User: The site on this nucleotidyl transferase AbiEii/AbiGii toxin family protein from Thermoleophilia mixes oily side chains with acids and bases. How can a 67-residue minibinder cover the nonpolar surface while accommodating the charges?

Target: MTLQEKLLELHRALATGGIAHAFGGAIALAYWTLDPRGTSDIDVNVFVPAGDASQALRALPQGVDQPAGTLETIARDAQIRLWWEETPVDLFFDAVPVHAAAARNRREVPFEGERIPVLGPTELAVFKAMVDRTRDWADIEAMIAAGTLDTDAARATLRTMLTDDDERFARLDEATRRAAR

Starting binder: MSLREILKEILRIILVIYKKGSDDDDEDDRRRRRDDDDDEGGIGRRYRRFIIIALATRELKELEAMD

A model of the two together, with the target as the first chain:
């Protein structure tokens, strides 16, 4: 199966199971930077509490391997990498209030003749700022340059999650300046 | 020192520890940039750290608002 076929099957399975979700990572980023970039991974936020993941796991396609300890890993980390053959499927679960905002603000986008939910630009950027890799800040800059990110909304959300002296506020300002060049 | 002040100080220490962990991960990422390493263990550690920072910050701000 292609990555696109796996993504659509995952979306349909979660939807059939009644599991709220949104694709993140490179898939969501492509819509908010207007830059379709290849990826080998599927990243999906599954909007259920990390301590209550069993129903979501039962909804997954049979092709997604679930080794022993999957539930325990999710309860501990709120995140797990599962494998669909050679395709990584990274699942991210709810643990903090911003996840409720991400569910509310997700967007339906066209994908392969269907519509799929992706993270909205505010919460995608907030997650990238909290993960805080150099490439995440490059991605935030690209969203600002494309005009899809409301930086004031992202900053307000980050203020609920970071102390006022956190270096990431200066990084957001720098990304804004870089995007205006 | 009151219990509330002790709790605030513990939360500030947690934030220092977890922000230092972010700096260490950045150094590891720089060493691996030319390797086509996937982010398997890296994203999991960073996601967990994100959650801890967010929770500790919220609790600290709630305690500060009681003053």
């Amino acid at each position: 199966m292609t990555l696109q076929e796996k993504l659509l099957e995952l979306h349909r399975a979660l939807a059939t199971g009644g599991i709220a979700h949104a694709f993140g990572g490179a898939i969501a980023l492509a819509y908010w930077t207007l830059d379709p970039r290849g990826t080998s991974d599927i990243d999906v936020n599954v909007f259920v509490p990390a301590g209550d993941a069993s129903q979501a796991l039962r909804a997954l396609p049979q092709g997604v391997d679930q080794p022993a300890g999957t539930l325990e890993t999710i309860a501990r980390d709120a995140q797990i990498r599962l494998w669909w053959e050679e395709t990584p499927v990274d699942l991210f679960f709810d643990a903090v209030p911003v996840h409720a905002a991400a569910a509310r603000n997700r967007r339906e986008v066209p994908f392969e003749g269907e519509r799929i939910p992706v993270l909205g630009p505010t919460e995608l950027a907030v997650f990238k700022a909290m993960v805080d890799r150099t490439r995440d800040w490059a991605d935030i800059e690209a969203m600002i340059a494309a005009g899809t990110l409301d930086t004031d909304a992202a900053r307000a959300t980050l203020r609920t999650m970071l102390t006022d002296d956190d270096e990431r506020f200066a990084r957001l300002d720098e990304a804004t300046r870089r995007a205006a060049r | 020192m009151s219990l509330r002040e002790i709790l605030k100080e513990i939360l500030r220490i947690i934030l220092v520890i977890y922000k230092k962990g972010s700096d260490d991960d950045d150094e590891d990422d720089r060493r691996r940039r030319r390797d086509d390493d996937d982010d398997e263990g890296g994203i999991g550690r960073r996601y967990r750290r994100f959650i801890i920072i967010a929770l500790a910050t919220r609790e600290l701000k709630e305690l500060e608002a009681m003053d």

Reply: It lays its second helix across the nonpolar patch, while its first helix and connecting loop meet charged residues. All structures here are computed, and every verdict on binding is a prediction rather than a measurement.

User: What does S22N+R33G+D35S do?

Reply: Binder Ser22, in the first helix, grazes target Asp132, while loop residues Arg33 and Asp35 have no lasting contacts. Predicted affinity holds about level, so the start remains the running best. Asn22 only brushes the target, suggesting that little is at stake in these swaps.

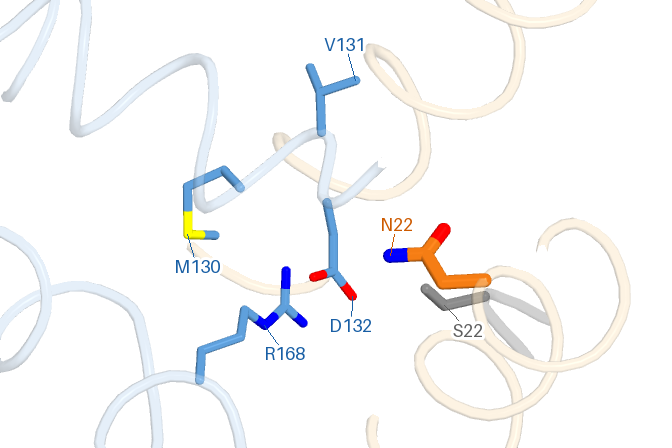
S22N is shown with target Met130, Val131, Asp132 and Arg168, with the old side chain gray, the new orange and the target blue. Each close-up shows one of several predicted models, with close polar atoms joined by dashes; the description keeps to bonds found in a majority of the models.

User: And A54P+R58K+K61P?

Reply: Along the second helix, Ala54 touches target Met161, Arg58 touches target Pro97, and Lys61 bonds to the target backbone and Asp164. Predicted affinity falls steeply. No reliable pose emerges, but proline lacks a backbone hydrogen-bond donor, so two of them plausibly disrupt this helix.

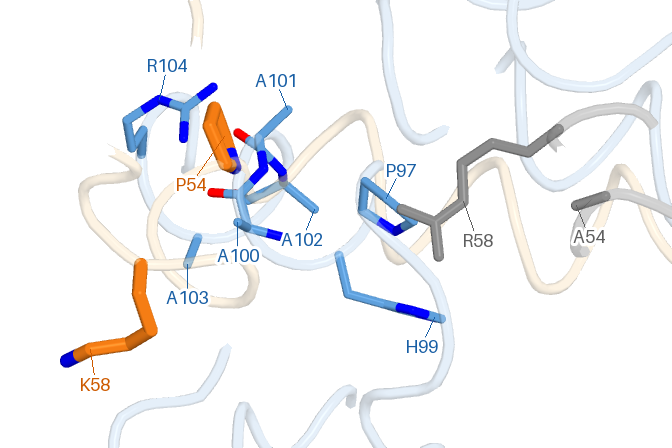
R58K+A54P is laid onto the earlier design's pose, near target Pro97 and His99.

User: How about S22K+D26Y+I43Y+Y47S?

Reply: Binder Ser22 and Asp26 lie near target Asp132. In the second helix, Ile43 covers target Phe92 and Val131, while Tyr47 rests against target Ala78, Gln79 and Phe92 and hydrogen-bonds to His99 and the Phe93 backbone. The variant underperforms badly in silico. The binder shifts, and Ser47 retains only target Gln79. Losing the ring and its bonds probably outweighs Lys22's new salt bridge to target Asp132 and Tyr43's hydrogen bond to target Asn45.

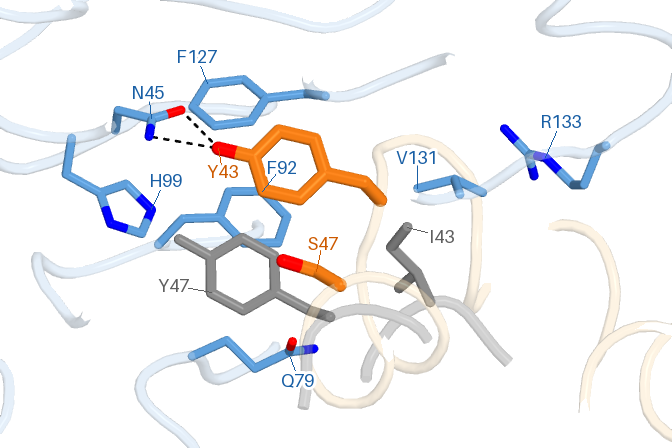
Y47S+I43Y appears with target Asn45, Gln79, Phe92 and His99.

User: What happens with K19E+D38F+T57V?

Reply: First-helix Lys19 bonds to target Thr163 and Asp166, loop Asp38 pairs with target Arg81, and second-helix Thr57 hydrogen-bonds to the target's Met161 backbone. The change is computed to be unfavorable. Phe38 gains packing, but Glu19 puts an acid beside target Asp166, and Val57 lacks the bonding hydroxyl. Either could explain the loss.

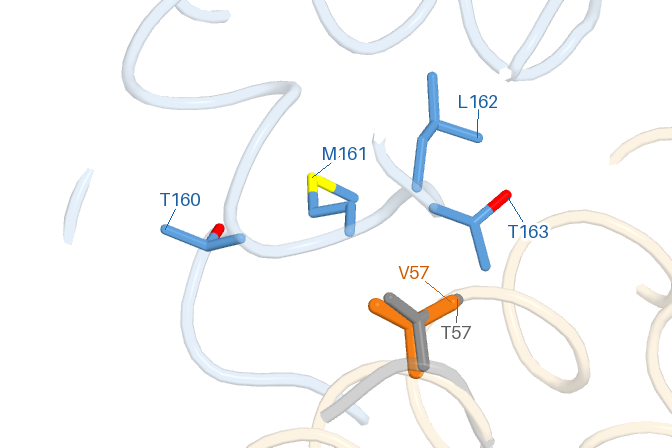
T57V is drawn beside target Met161, Leu162 and Thr163.

User: What about S22N+R33A+D38A+I53Y?

Reply: Binder Ser22 and Arg33 touch little or nothing, Asp38 pairs with target Arg81, and second-helix Ile53 leans on target Met130. Predicted affinity falls sharply. Tyr53 hydrogen-bonds to target Asp166, while binder Lys19 loses its partners and Ala38 cannot form a salt bridge. The bulky tyrosine may be displacing a useful lysine.

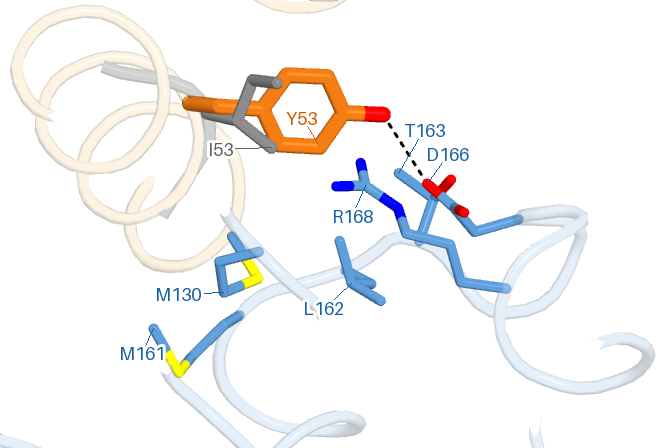
I53Y is shown among target Met130, Leu162 and Asp166.

User: And D26N+R33G+R58M?

Reply: First-helix Asp26 sits near another acid, target Asp132; binder Arg33 has no steady partner, and Arg58 rests on target Pro97. Predicted affinity rises, and this becomes the running best. Asn26 hydrogen-bonds to the target's Asp132 backbone, and Met58 keeps the proline contact. Trading repulsion for a hydrogen bond is a likely reason, though no mutation is tested alone.

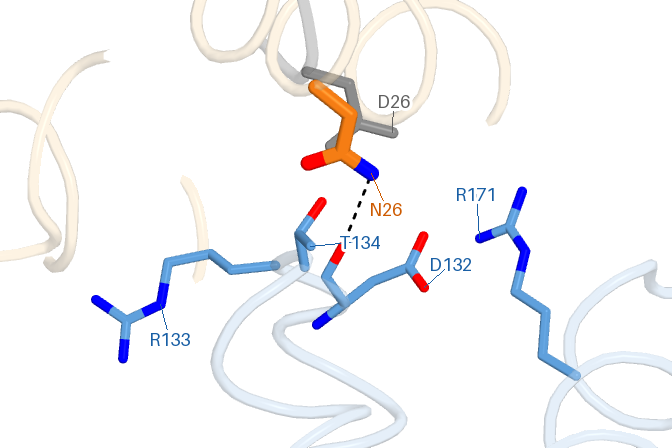
D26N appears beside target Asp132 and Arg133.

User: On that background, what does Y47W+F50Y+A54R+M58S do?

Reply: Binder Tyr47 has its packing and hydrogen bonds, Phe50 covers target Val96, Phe127 and Met130, and binder Ala54 and Met58 touch target Met161 and Pro97. The combination is computed to be highly unfavorable. With no trustworthy pose, crowding from three enlarged side chains on one helical face is only a guess.

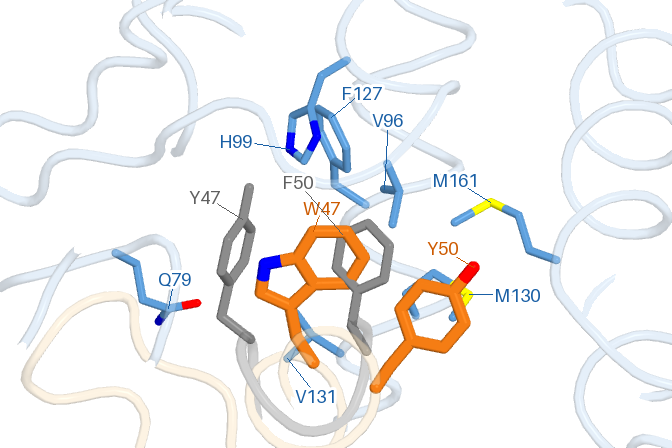
Y47W+F50Y is drawn with target Gln79, His99, Phe127 and Met130.

User: How does E40D+I43L+G44A fare?

Reply: Loop Glu40 skims target Arg81, second-helix Gly44 skims target Gln79, and binder Ile43 covers target Phe92 and Val131. The variant roughly ties in silico and is set aside. Asp40 forms a salt bridge with target Arg81, while Leu43 keeps only target Phe92, so small gains and losses may cancel.

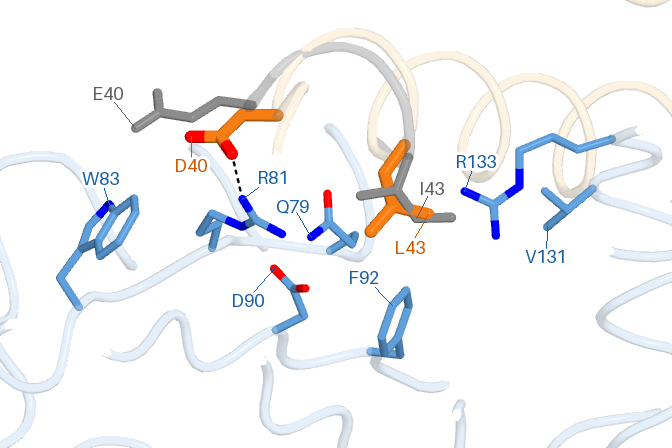
I43L+E40D is shown with target Arg81, Phe92 and Val131.

User: What about D23Y+R30M+E40R?

Reply: First-helix Asp23 pairs with target Arg171 but also neighbors target Asp132 and Glu167. Binder Arg30 has no stable contact, and Glu40 grazes target Arg81. Predicted affinity is essentially unchanged, and the running best stays. None of the new side chains engages the target; removing Asp23 perhaps sheds attraction and repulsion equally.

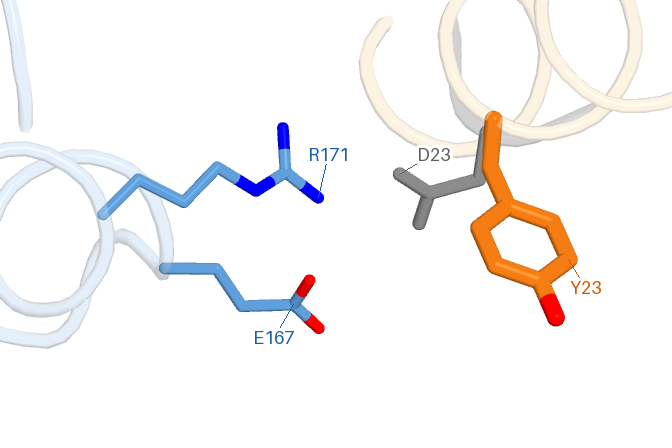
D23Y appears with target Glu167 and Arg171.

User: And L15T+S22E+A54Y?

Reply: First-helix Leu15 brushes target Thr163, binder Ser22 now hydrogen-bonds to target Asp132, and binder Ala54 meets target Met161. This variant greatly underperforms in silico. Its placement is uncertain, but Glu22 could repel the target's aspartate, and tyrosine may be too large for alanine's space.

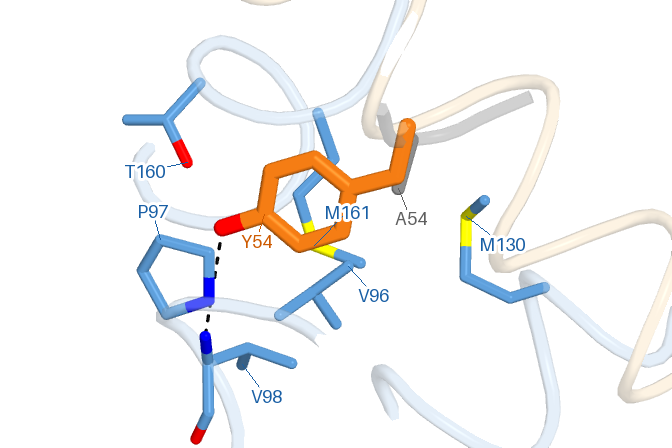
A54Y is drawn with target Val96, Pro97 and Met161.

User: What comes of Y18A+S22N+D29E+F50M?

Reply: First-helix Tyr18 and Asp29 lack steady partners, Ser22 bonds to target Asp132, and second-helix Phe50 covers target Val96, Phe127 and Met130. The set is computed to be favorable, and all four mutations join the running best. Met50 nestles against target Phe127, Met130 and Met161, while binder Ile53 and Ala54 pick up target Met130 and Val96, respectively. Flexible methionine may let the helix settle better, though its effect cannot be separated from the others.

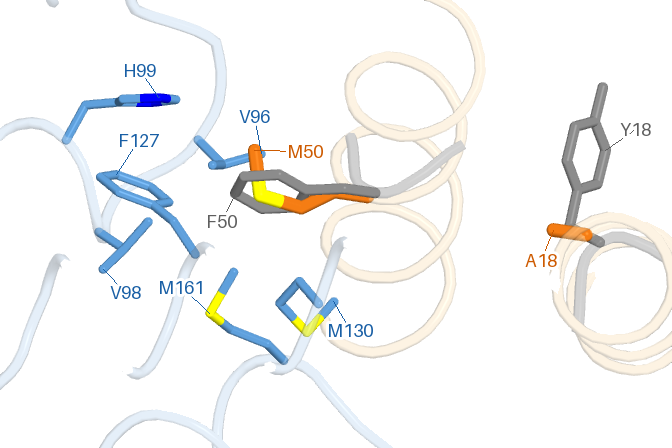
F50M+Y18A is shown with target Phe127, Met130 and Met161.

User: How about K19H+D39E+Y47L+R48F?

Reply: Binder Lys19 bonds to target Thr163 and Asp166, and loop Asp39 grazes target Arg81. Binder Tyr47 bonds to target Phe93 and His99, and its neighbor Arg48 pairs with target Asp77. Predicted affinity falls. Leu47 and Phe48 still pack against the target, but the hydrogen bonds and salt bridges at binder positions 19, 47 and 48 vanish. Packing alone seems an inadequate replacement.

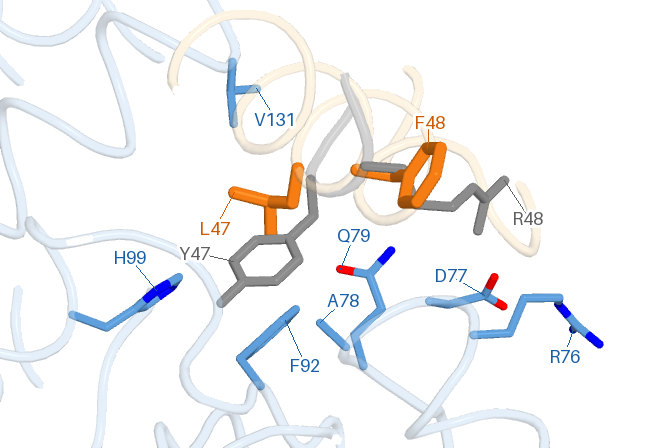
Y47L+R48F appears with target Asp77, Phe92 and His99.

User: What does D35L+R46M+A54Y do?

Reply: Loop Asp35 now touches target Arg135, second-helix Arg46 hydrogen-bonds to the target's Val131 backbone, and binder Ala54 contacts target Val96 and Met161. The result is computed to be strongly unfavorable. Leu35 disengages, and Met46 keeps its packing without the hydrogen bond. Tyr54 reaches target Pro97 and Val98, yet binder Ile43 and Met50 lose contacts, suggesting that it wedges the helix outward.

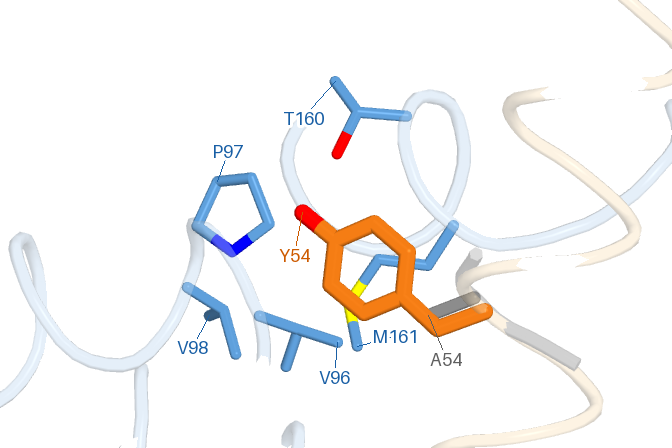
A54Y is shown among target Val96, Pro97, Val98 and Met161.

User: And D36I+L55K+T57S?

Reply: Loop Asp36 skims target Arg135, second-helix Leu55 touches target Val96, and binder Thr57 lies along target Met161 through Thr163. Predicted affinity barely moves, so the running best stands. Lys55 still meets the valine, probably through its hydrocarbon stem. Ser57 keeps only target Leu162, suggesting that threonine's backbone hydrogen bond is dispensable.

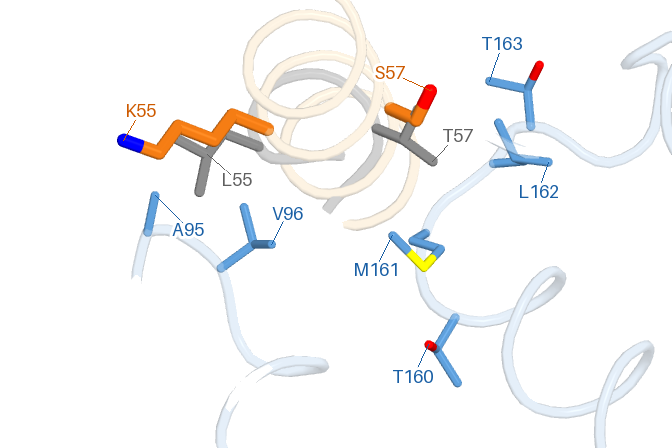
T57S+L55K is drawn with target Val96, Met161 and Leu162.

User: What about N22H+I51Y+T57L+L60H?

Reply: Binder Asn22 and Leu60 touch the target lightly, Ile51 rests on target Ala95, and binder Thr57 bonds to target Met161. The variant underperforms by a wide margin in silico. No dependable pose explains why, though extra bulk at second-helix positions 51 and 57 may obstruct the fit.

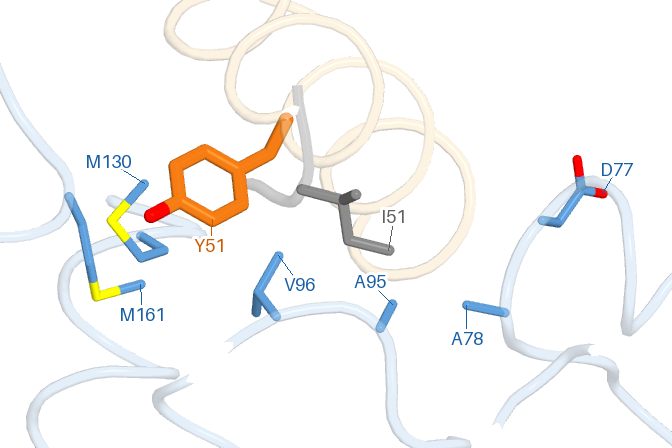
I51Y appears with target Asp77, Ala78, Ala95 and Val96.

User: Which design is best overall, and what does this target want?

Reply: The best carries D26N+R33G+R58M and Y18A+S22N+D29E+F50M, and outperforms the start in silico with a confidently modelled interface.

Final binder: MSLREILKEILRIILVIAKKGNDDDNEDERRRGRDDDDDEGGIGRRYRRMIIIALATMELKELEAMD

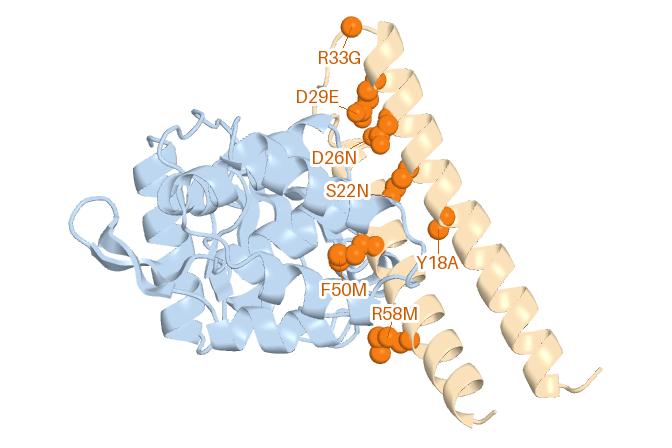
The whole complex has the target pale blue, the binder pale orange and side chains that differ from the start as orange spheres.

The predictions favor a closely fitting second helix, although grouped mutations make each preference an inference. On the binder, Tyr47 supplies both packing and hydrogen bonds, with flexible methionine at 50, aliphatic side chains at 43, 51 and 53, and little bulk at 54 and 57.

Around that core, they favor binder Lys19, Arg48 and Lys61 opposite target Asp166, Asp77 and Asp164, respectively, with binder Arg46 and neutral Asn26 bonding to the target backbone. The loop appears more tolerant. They disfavor prolines in the second helix, large residues at binder positions 53 and 54, an acid at 19, and giving up Tyr47's polar bonds for packing alone.